The target was 3-dehydroquinate dehydratase.

Target sequence: METIMVINGPNLNRLGKREPDIYGRETLSDLHERLIKFAEARGYKADCRQSNHEGDIIDWIHEAEGRSSGVILNPGAFTHYSYAIRDAIASISVPVIEVHLSNVHARESFRHTSVTAPVTKGQIVGLGVIGYELAMLALLEGEKK

Starting antibody Fv, numbered sequentially along each chain: VH: QVQLQESGPGLVKPSETLSLTCTVSGFSVSDYSLHWVRQAPGKGLEWLGVIYTSADTDYNTPFTSRLTISVDTSKNQFSLKLSSVTAADTAVYYCARLSNGPKAHWGQGTLVTVSS VL: EIVLTQSPDFQSVTPKEKVTITCRASQSVLRFLHWYQQKPDQSPKLLIKHASILESGIPSRFSGSGSGTDFTLTINSLEAEDAATYYCQQNFLDPITFGQGTKLEIK

Here is the predicted structure of the unmutated complex.
């Protein structure tokens, strides 16, 4: 398996335009290009996708089984209440790492809980775009067994 | 079966441009990052650069001003141009697909001699 | 740039002996360290990927170990066909770099 799937959830299509002090100034396209090059430099492919629709994210999580060696997931606000995405993650054997650009624990109280994190391999929050690259390294290191 | 094959002139005059083509079969040049590596006679391996699936490139620092790597998807080829060559550029040149997942594949190499 | 330093540069070995080649990286490359074999007038051949994973079709007498900065290629019970130059290579950070090589010859 040579592909890492990167799934960005609701409102990440607005990255770089919305709240740059919180999310940074890189656009979604800048993020995806950066991750594609990061993976390729290490001999892997990155398949980067974004949707505002819960069903698309669920279908892509299912698709990752049999097509990828790992998933990097930023579910946006679905993090805090989507048991449907939680169940999708739990249904596959491919490791999933949850990523958030901001430190969600330093924000509104509703952001402090992740219903998806307990079924993931791990969570990285508050490190901006570098958090995705760190998640990718964790998946590539873990592929060995 | 996956194959990479280098082609181009074996002799290049000093100050001219070294130009090589890698012809690829068994996969599309648009699906993998592709590399050039060289080896001077009796010396070790030296990475020259890469072209990514986006067509963006990265070159090893000593070559950034002289090296161009490009791709021609219609011919399933990628190429190397190295300008202003000297005798120090005499080497066997390899094209390669490097990967952590699939097997690494290298061309057989082509010797390029820089001489008057 | 990450410098890879191999040891030894050269070794003359007797068939059936165990051979160990080391590679030290100037900074951590995690497990993004690979081993190649190159015979005269041939292109490099991948032996070991990610420090310890044997490439398909490579004899089981070859093995690799290590992580971070210190890596080892081991040949258990050397055979005559193993006379070659061996290189380590990292792809953790650009630029990709190779060790200087270790030449093995048969006594």
């Amino acid at each position: 398996m040579e592909t890492i799937m990167v799934i960005n959830g609701p409102n990440l299509n607005r990255l770089g335009k919305r709240e740059p002090d919180i999310y940074g100034r890189e656009t979604l396209s800048d993020l995806h290009e950066r991750l594609i090059k990061f993976a390729e430099a290490r001999g892997y492919k990155a398949d980067c996708r974004q949707s505002n629709h819960e069903g698309d994210i669920i279908d892509w999580i299912h698709e990752a089984e049999g097509r990828s060696s790992g998933v990097i997931l930023n579910p946006g606000a679905f993090t805090h209440y989507s048991y449907a995405i939680r169940d999708a993650i739990a249904s596959i054997s491919v490791p999933v790492i949850e990523v958030h650009l901001s430190n969600v624990h330093a924000r509104e109280s509703f952001r402090h809980t992740s219903v998806t994190a307990p079924v993931t391999k791990g969570q990285i929050v508050g490190l901006g775009v570098i958090g995705y690259e760190l998640a990718m390294l964790a998946l590539l290191e873990g592929e060995k067994k | 079966q996956v194959q990479l094959q280098e082609s181009g002139p074996g002799l290049v005059k000093p100050s001219e441009t070294l130009s090589l083509t890698c012809t690829v079969s068994g996969f599309s040049v648009s699906d993998y990052s592709l590399h050039w590596v060289r080896q001077a006679p009796g010396k070790g391996l030296e990475w020259l650069g890469v072209i990514y699936t986006s067509a963006d490139t990265d070159y090893n620092t000593p070559f950034t001003s002289r090296l161009t790597i490009s791709v021609d998807t219609s011919k399933n080829q990628f190429s190397l141009k190295l300008s202003s060559v000297t005798a120090a550029d005499t080497a066997v040149y390899y094209c390669a697909r490097l990967s952590n997942g699939p097997k690494a594949h290298w061309g057989q190499g082509t010797l390029v001699t820089v001489s008057s | 740039e990450i410098v890879l330093t191999q040891s030894p540069d050269f070794q003359s070995v007797t068939p059936k002996e165990k051979v160990t080649i080391t590679c030290r990286a100037s900074q951590s490359v995690l497990r993004f360290l690979h081993w190649y074999q190159q015979k005269p007038d041939q292109s490099p051949k991948l032996l070991i990927k990610h420090a310890s994973i044997l490439e398909s079709g490579i004899p089981s007498r070859f093995s690799g170990s290590g992580s971070g900065t210190d890596f080892t290629l081991t040949i258990n019970s050397l055979e005559a066909e193993d006379a070659a130059t061996y290189y380590c290579q990292q792809n953790f950070l650009d630029p990709i770099t190779f060790g200087q090589g270790t030449k093995l010859e048969i006594k």

All structures and binding outcomes described here were computed, and none was measured.

## Round 1: VH N100D

VH N100, in CDR-H3, hydrogen-bonded to the backbone of target R42 and lay against G43. Its mutation to aspartate was predicted to hurt binding severely, and the starting design remained the current lead.

The variant could not be placed reliably on the target, so its contacts were unknown. Aspartate adds a charge and lacks asparagine's hydrogen-bond donor, which would plausibly make it a poor partner for backbone carbonyls.

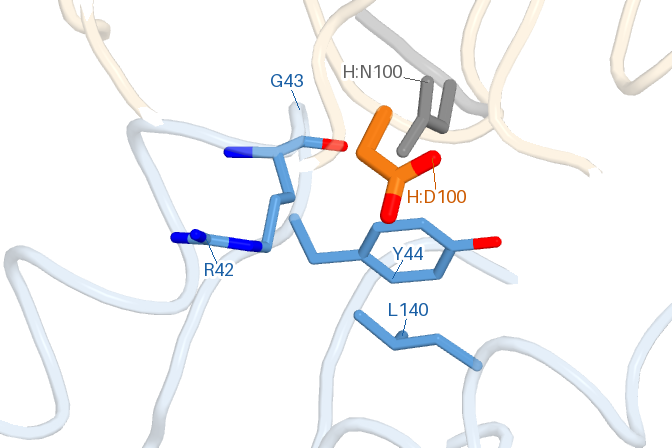
VH N100D overlaid on the earlier design's pose, with the old side chain in gray, the new one in orange and target R42, G43, Y44 and L140 in blue. Here and below, any dashes link polar atoms that lie close in one sampled model; a bond that most other predictions lack is treated as absent in the text.

## Round 2: VH S54I

VH S54, in CDR-H2, only grazed target E33. The isoleucine variant was predicted to be a greatly improved binder and became the current lead.

VH I54 rested against E33, I36 and K37 on a target helix. The larger, nonpolar side chain probably helped by covering I36 and the aliphatic stems of its charged neighbours. A salt bridge also appeared between VL R31 and target E141.

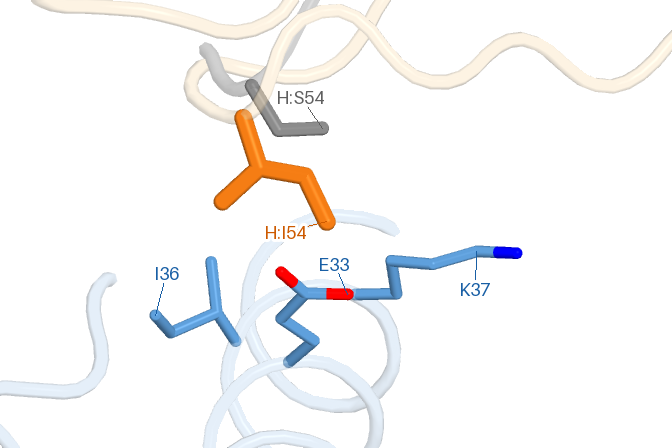
VH S54I with target E33, I36 and K37.

## Round 3: VL D94L

VL D94, in CDR-L3, made marginal contact with target A41. With leucine there, the binder was predicted to grip the target more tightly, and the mutation joined VH S54I in the current lead.

The leucine settled against target A41. An alanine methyl group offers a carboxylate no polar partner, so a hydrocarbon side chain was probably the better match.

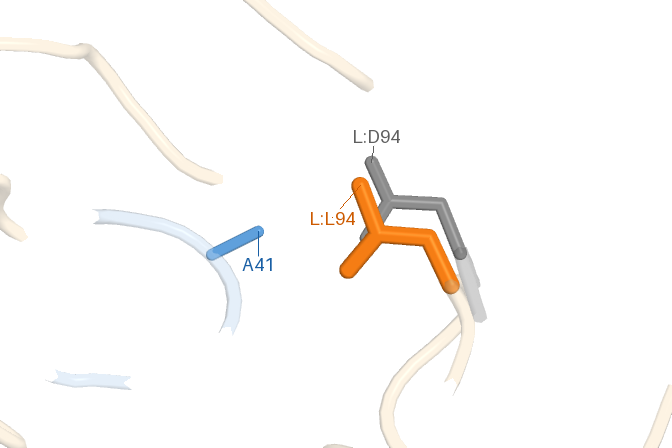
VL D94L with target A41.

## Round 4: VH A104D

VH A104, in CDR-H3, had no consistent contact with the target. Aspartate brought essentially no change in predicted binding and was not carried forward.

The new residue also stayed clear of the target, which likely explained the tolerance. Elsewhere, VL I53 gained a contact with target K144, to no evident benefit.

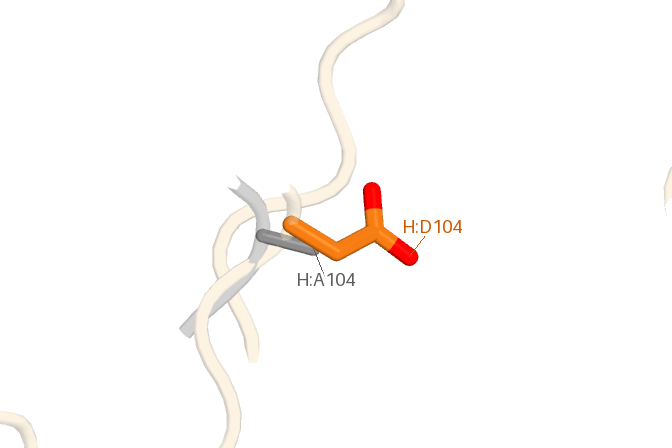
VH A104D, with no target residue near enough to be drawn.

## Round 5: VH T53K

VH T53, in CDR-H2, sat against target E40 and hydrogen-bonded to it through both backbone and side chain. In the predictions, lysine seemed to hurt binding badly, and the current lead was kept.

VH K53 retained the backbone bond and touched target I36 and E40, but the side-chain bond was gone. VH N100 also lost its contact with target Y44, and VL N91 its hydrogen bond to the backbone of target R42. Despite its complementary charge, lysine was probably too long to replace a closely placed hydroxyl.

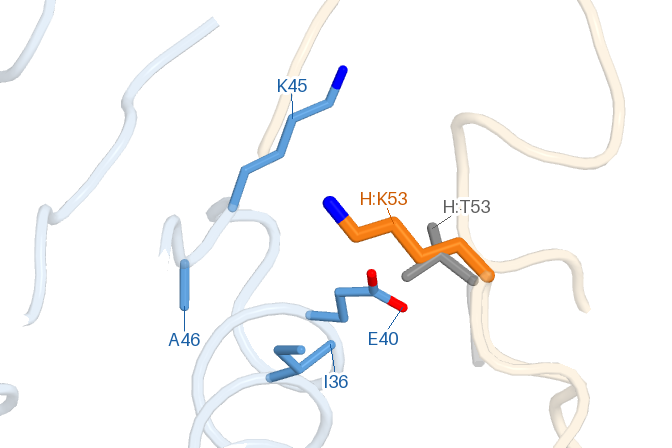
VH T53K with target I36, E40, K45 and A46.

## Round 6: VH I54N

VH I54 covered target E33, I36 and K37 in the current lead. The computed verdict on the asparagine variant was an impaired binder, so isoleucine stayed.

VH N54 merely brushed target E33 and K37 and no longer reached I36. Serine and asparagine both fared worse than isoleucine, suggesting that this patch rewarded nonpolar bulk over hydrogen-bonding capacity.

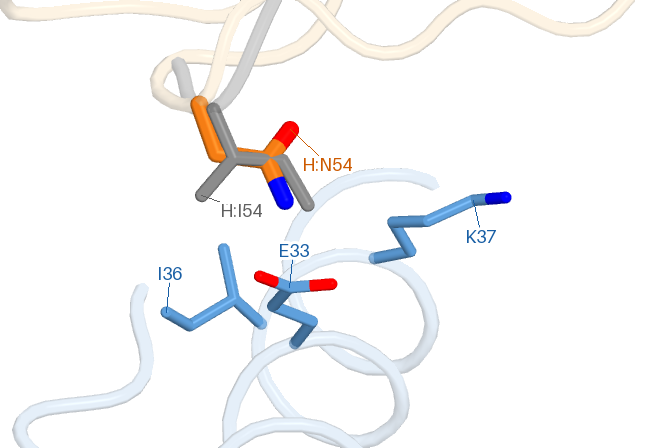
VH I54N with target E33, I36 and K37.

## Round 7: VH T53L

VH T53, with its backbone and hydroxyl bonded to target E40, was next changed to leucine. This form was predicted to hold the target far less tightly and was set aside.

Leucine preserved the backbone bond and still leaned on target E40, but had no side-chain donor. VH Y52 lost its packing against target A41, while VH D56 lost its packing against target K37 and came near the like-charged E33. New contacts from VL R31 to target K144 and from VL N91 to the backbone of target A41 did not compensate. The lost hydroxyl bond, common to lysine and leucine, was the simplest explanation, although added bulk may have contributed to both.

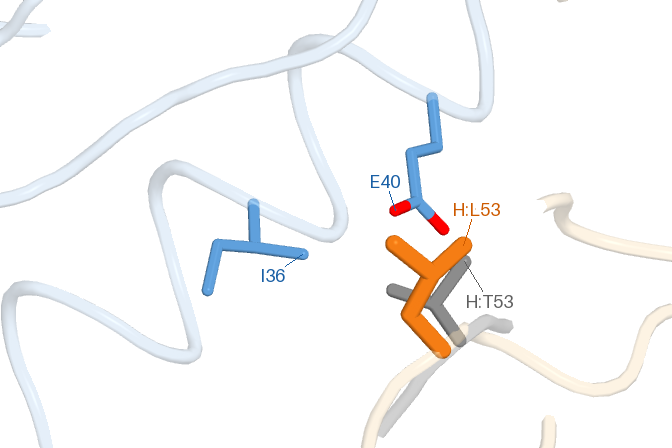
VH T53L with target I36 and E40.

## Round 8: VL F32E

VL F32, in CDR-L1, lay against target R42 and L140. Predicted binding decreased with glutamate, and the current lead kept its phenylalanine.

VL E32 made only glancing contact with target R42, Y44 and L140, forming no salt bridge with the arginine. The ring had probably supplied a broad surface for the arginine and leucine that a flexible acid could not reproduce.

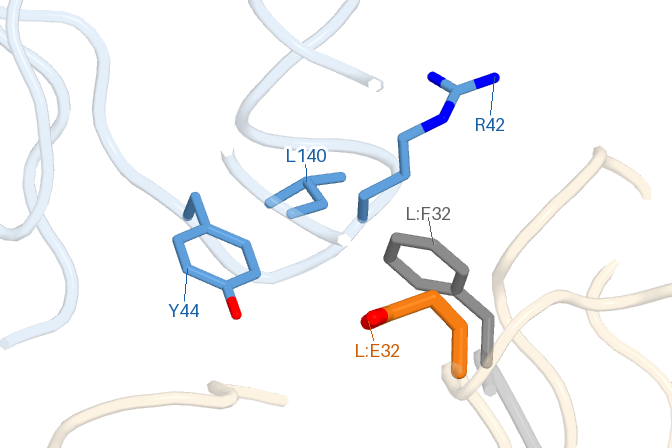
VL F32E with target R42, Y44 and L140.

## Round 9: VL F92Y

VL F92, in CDR-L3, touched target L137 and used its backbone to hydrogen-bond to target R42. Tyrosine seemed not to matter for modelled binding and was not adopted.

The backbone bond survived, the contact with target L137 dropped away, and VL R31 gained one with target K144. A bond made through the backbone can outlast a conservative mutation, which may account for the tolerance.

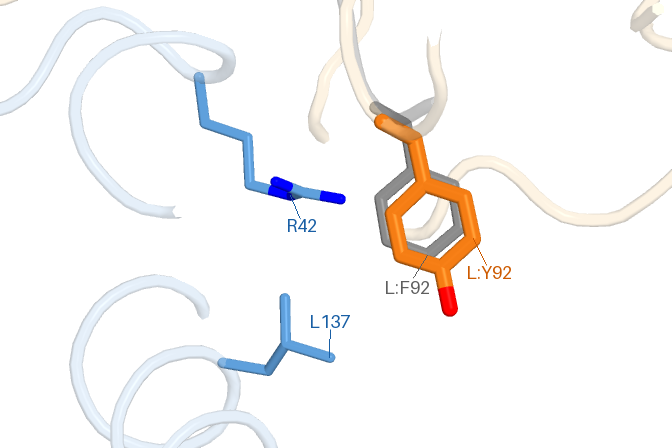
VL F92Y with target R42 and L137.

## Round 10: VL S52D

VL S52, in CDR-L2, just reached target K145. The aspartate variant was computed to be a roughly equivalent binder, leaving the current lead in place.

VL D52 made no lasting contact with the target. The lysine, at the very end of the target chain, was perhaps too mobile to hold in a salt bridge.

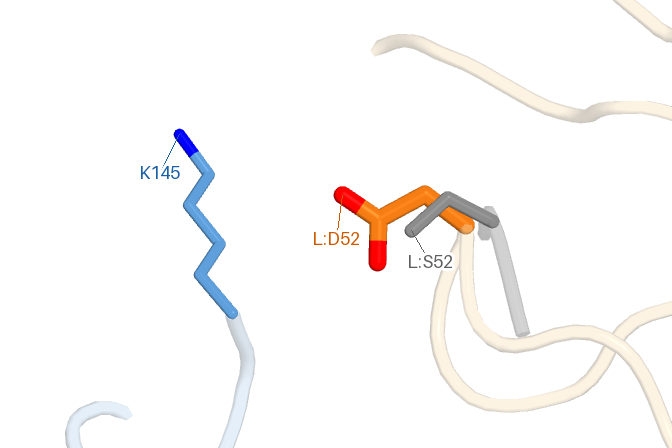
VL S52D with target K145.

## Round 11: VH D56S

VH D56, in CDR-H2, lay alongside target K37 and formed a salt bridge with it. The serine form was expected to grip about as tightly and was not taken forward.

Serine lost the salt bridge and scarcely met the lysine. Exposed ion pairs often contribute little net stability because water competes for both partners, and that may have applied here. VH D58 also paired with target K37 in the current lead, possibly making VH D56 redundant.

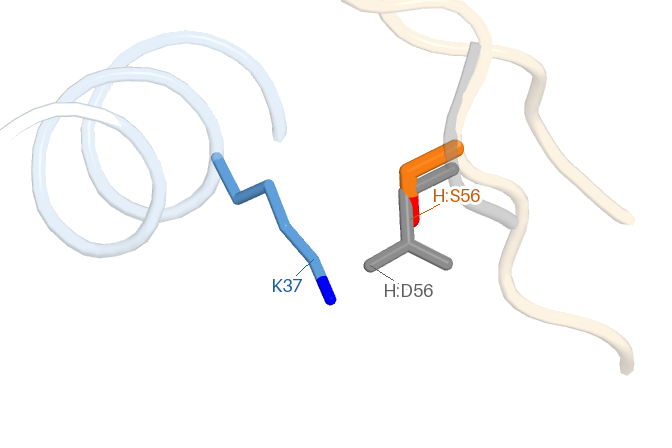
VH D56S with target K37.

## Round 12: VL R31D

In the current lead, VL R31 of CDR-L1 only skimmed target E141 and K145, without the salt bridge seen in round 2. Reversing its charge produced no appreciable change in computed binding, so arginine was retained.

VL D31 lay against target K144 in a salt bridge, but also sat near the like-charged E141. VH Y32 gained a hydrogen bond to target E2, and VL L30 a contact with target E141. Attraction and repulsion may have cancelled on this stretch of mixed charge.

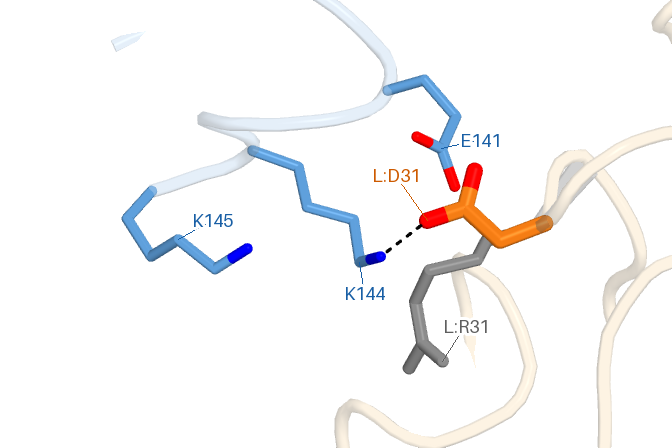
VL R31D with target E141, K144 and K145.

## Round 13: VL L94R

VL L94 rested on target A41. Its mutation to arginine was predicted to hurt binding, and leucine remained in the current lead.

Arginine gave up that contact and brought its positive charge near target K37. Repulsion may have added to the cost, but aspartate had also been inferior to leucine here. The likely shared cause was the absence of nonpolar packing against target A41.

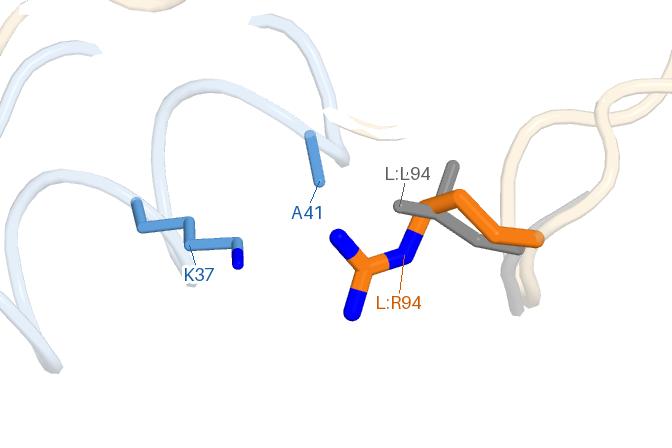
VL L94R with target K37 and A41.

## Round 14: VH S33I

VH S33, in CDR-H1, sat against target E40. The isoleucine variant came out as a poorer binder in the predictions and was dropped.

Isoleucine still touched target E40, but contacts changed elsewhere. VH N100 and VL N91 lost their hydrogen bonds to the backbone of target R42. VL N91 also stopped packing against that arginine and bonded to the backbone of target A41 instead. The extra bulk may have nudged the binder out of register with this part of the target.

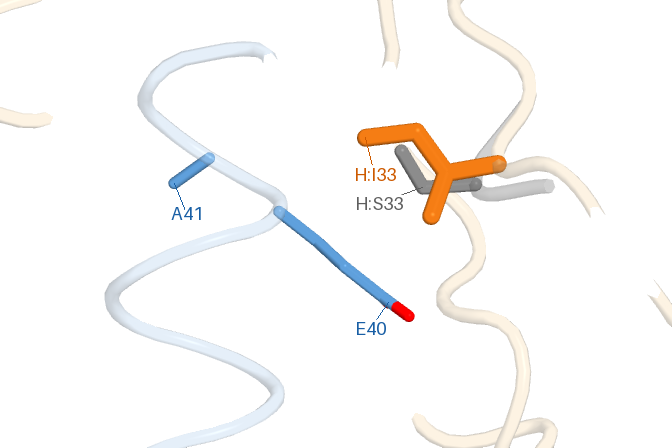
VH S33I with target E40 and A41.

## Round 15: VH N100S

In the current lead, VH N100 hydrogen-bonded to the backbone of target R42, shared a backbone-to-backbone bond with G43, and touched G43 and Y44. With serine, the predicted change in binding was negligible, and the current lead stood.

Serine kept the packing and the backbone-to-backbone bond, while its hydroxyl bonded to the backbone of target G43 in place of R42. Taken with round 1, this suggested that a neutral hydrogen-bond donor mattered more than asparagine itself.

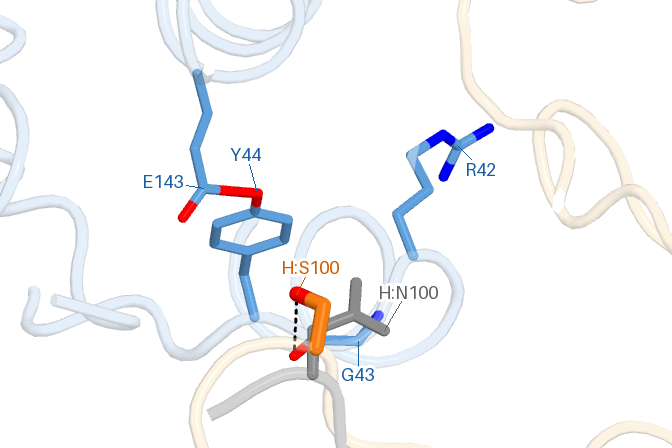
VH N100S with target R42, G43, Y44 and E143.

## The final design and the target's preferences

The best design overall carried VH S54I/VL D94L. It was predicted to bind far better than the starting design, and its interface was modelled with confidence.

Final sequence: VH: QVQLQESGPGLVKPSETLSLTCTVSGFSVSDYSLHWVRQAPGKGLEWLGVIYTIADTDYNTPFTSRLTISVDTSKNQFSLKLSSVTAADTAVYYCARLSNGPKAHWGQGTLVTVSS VL: EIVLTQSPDFQSVTPKEKVTITCRASQSVLRFLHWYQQKPDQSPKLLIKHASILESGIPSRFSGSGSGTDFTLTINSLEAEDAATYYCQQNFLLPITFGQGTKLEIK

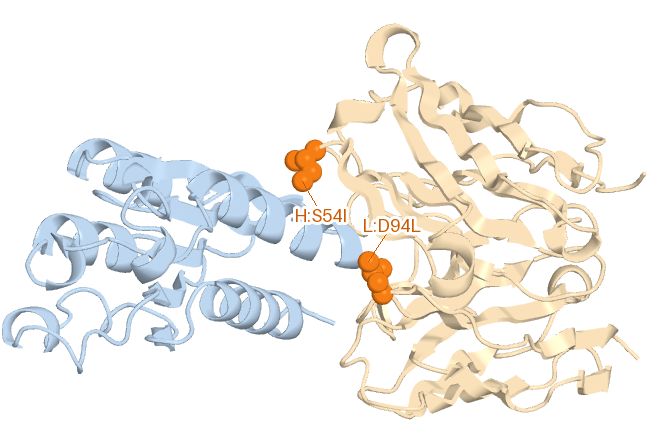
The whole final complex, with the target in pale blue, the binder in pale orange and the VH S54I/VL D94L side chains as orange spheres.

The predictions favored nonpolar side chains against this target's helices, despite their many charged residues. Isoleucine suited VH 54 over target E33, I36 and K37, leucine suited VL 94 over target A41, and phenylalanine suited VL 32 against target R42 and L140. Every polar or charged alternative tried at those positions gave weaker predicted binding.

Around target E40 to G43, they favored compact, neutral polar residues: threonine at VH 53 to bond to target E40, serine at VH 33 beside it, and a donor such as asparagine or serine at VH 100 to meet the target backbone. They argued against larger side chains at VH 33 and VH 53, and against aspartate at VH 100. VH D31, Y32, Y52, D58 and S99 and VL I53 and N91 also contacted the target in the final model, but their preferences went untested.

VH 56, VH 104, VL 31, VL 52 and VL 92 each tolerated the one mutation tried. Placing an opposite charge near a charged target residue never improved predicted binding in this series. The predictions instead favored covering the exposed hydrocarbon of the helices while preserving the hydrogen bonds to target E40 and the R42–G43 backbone.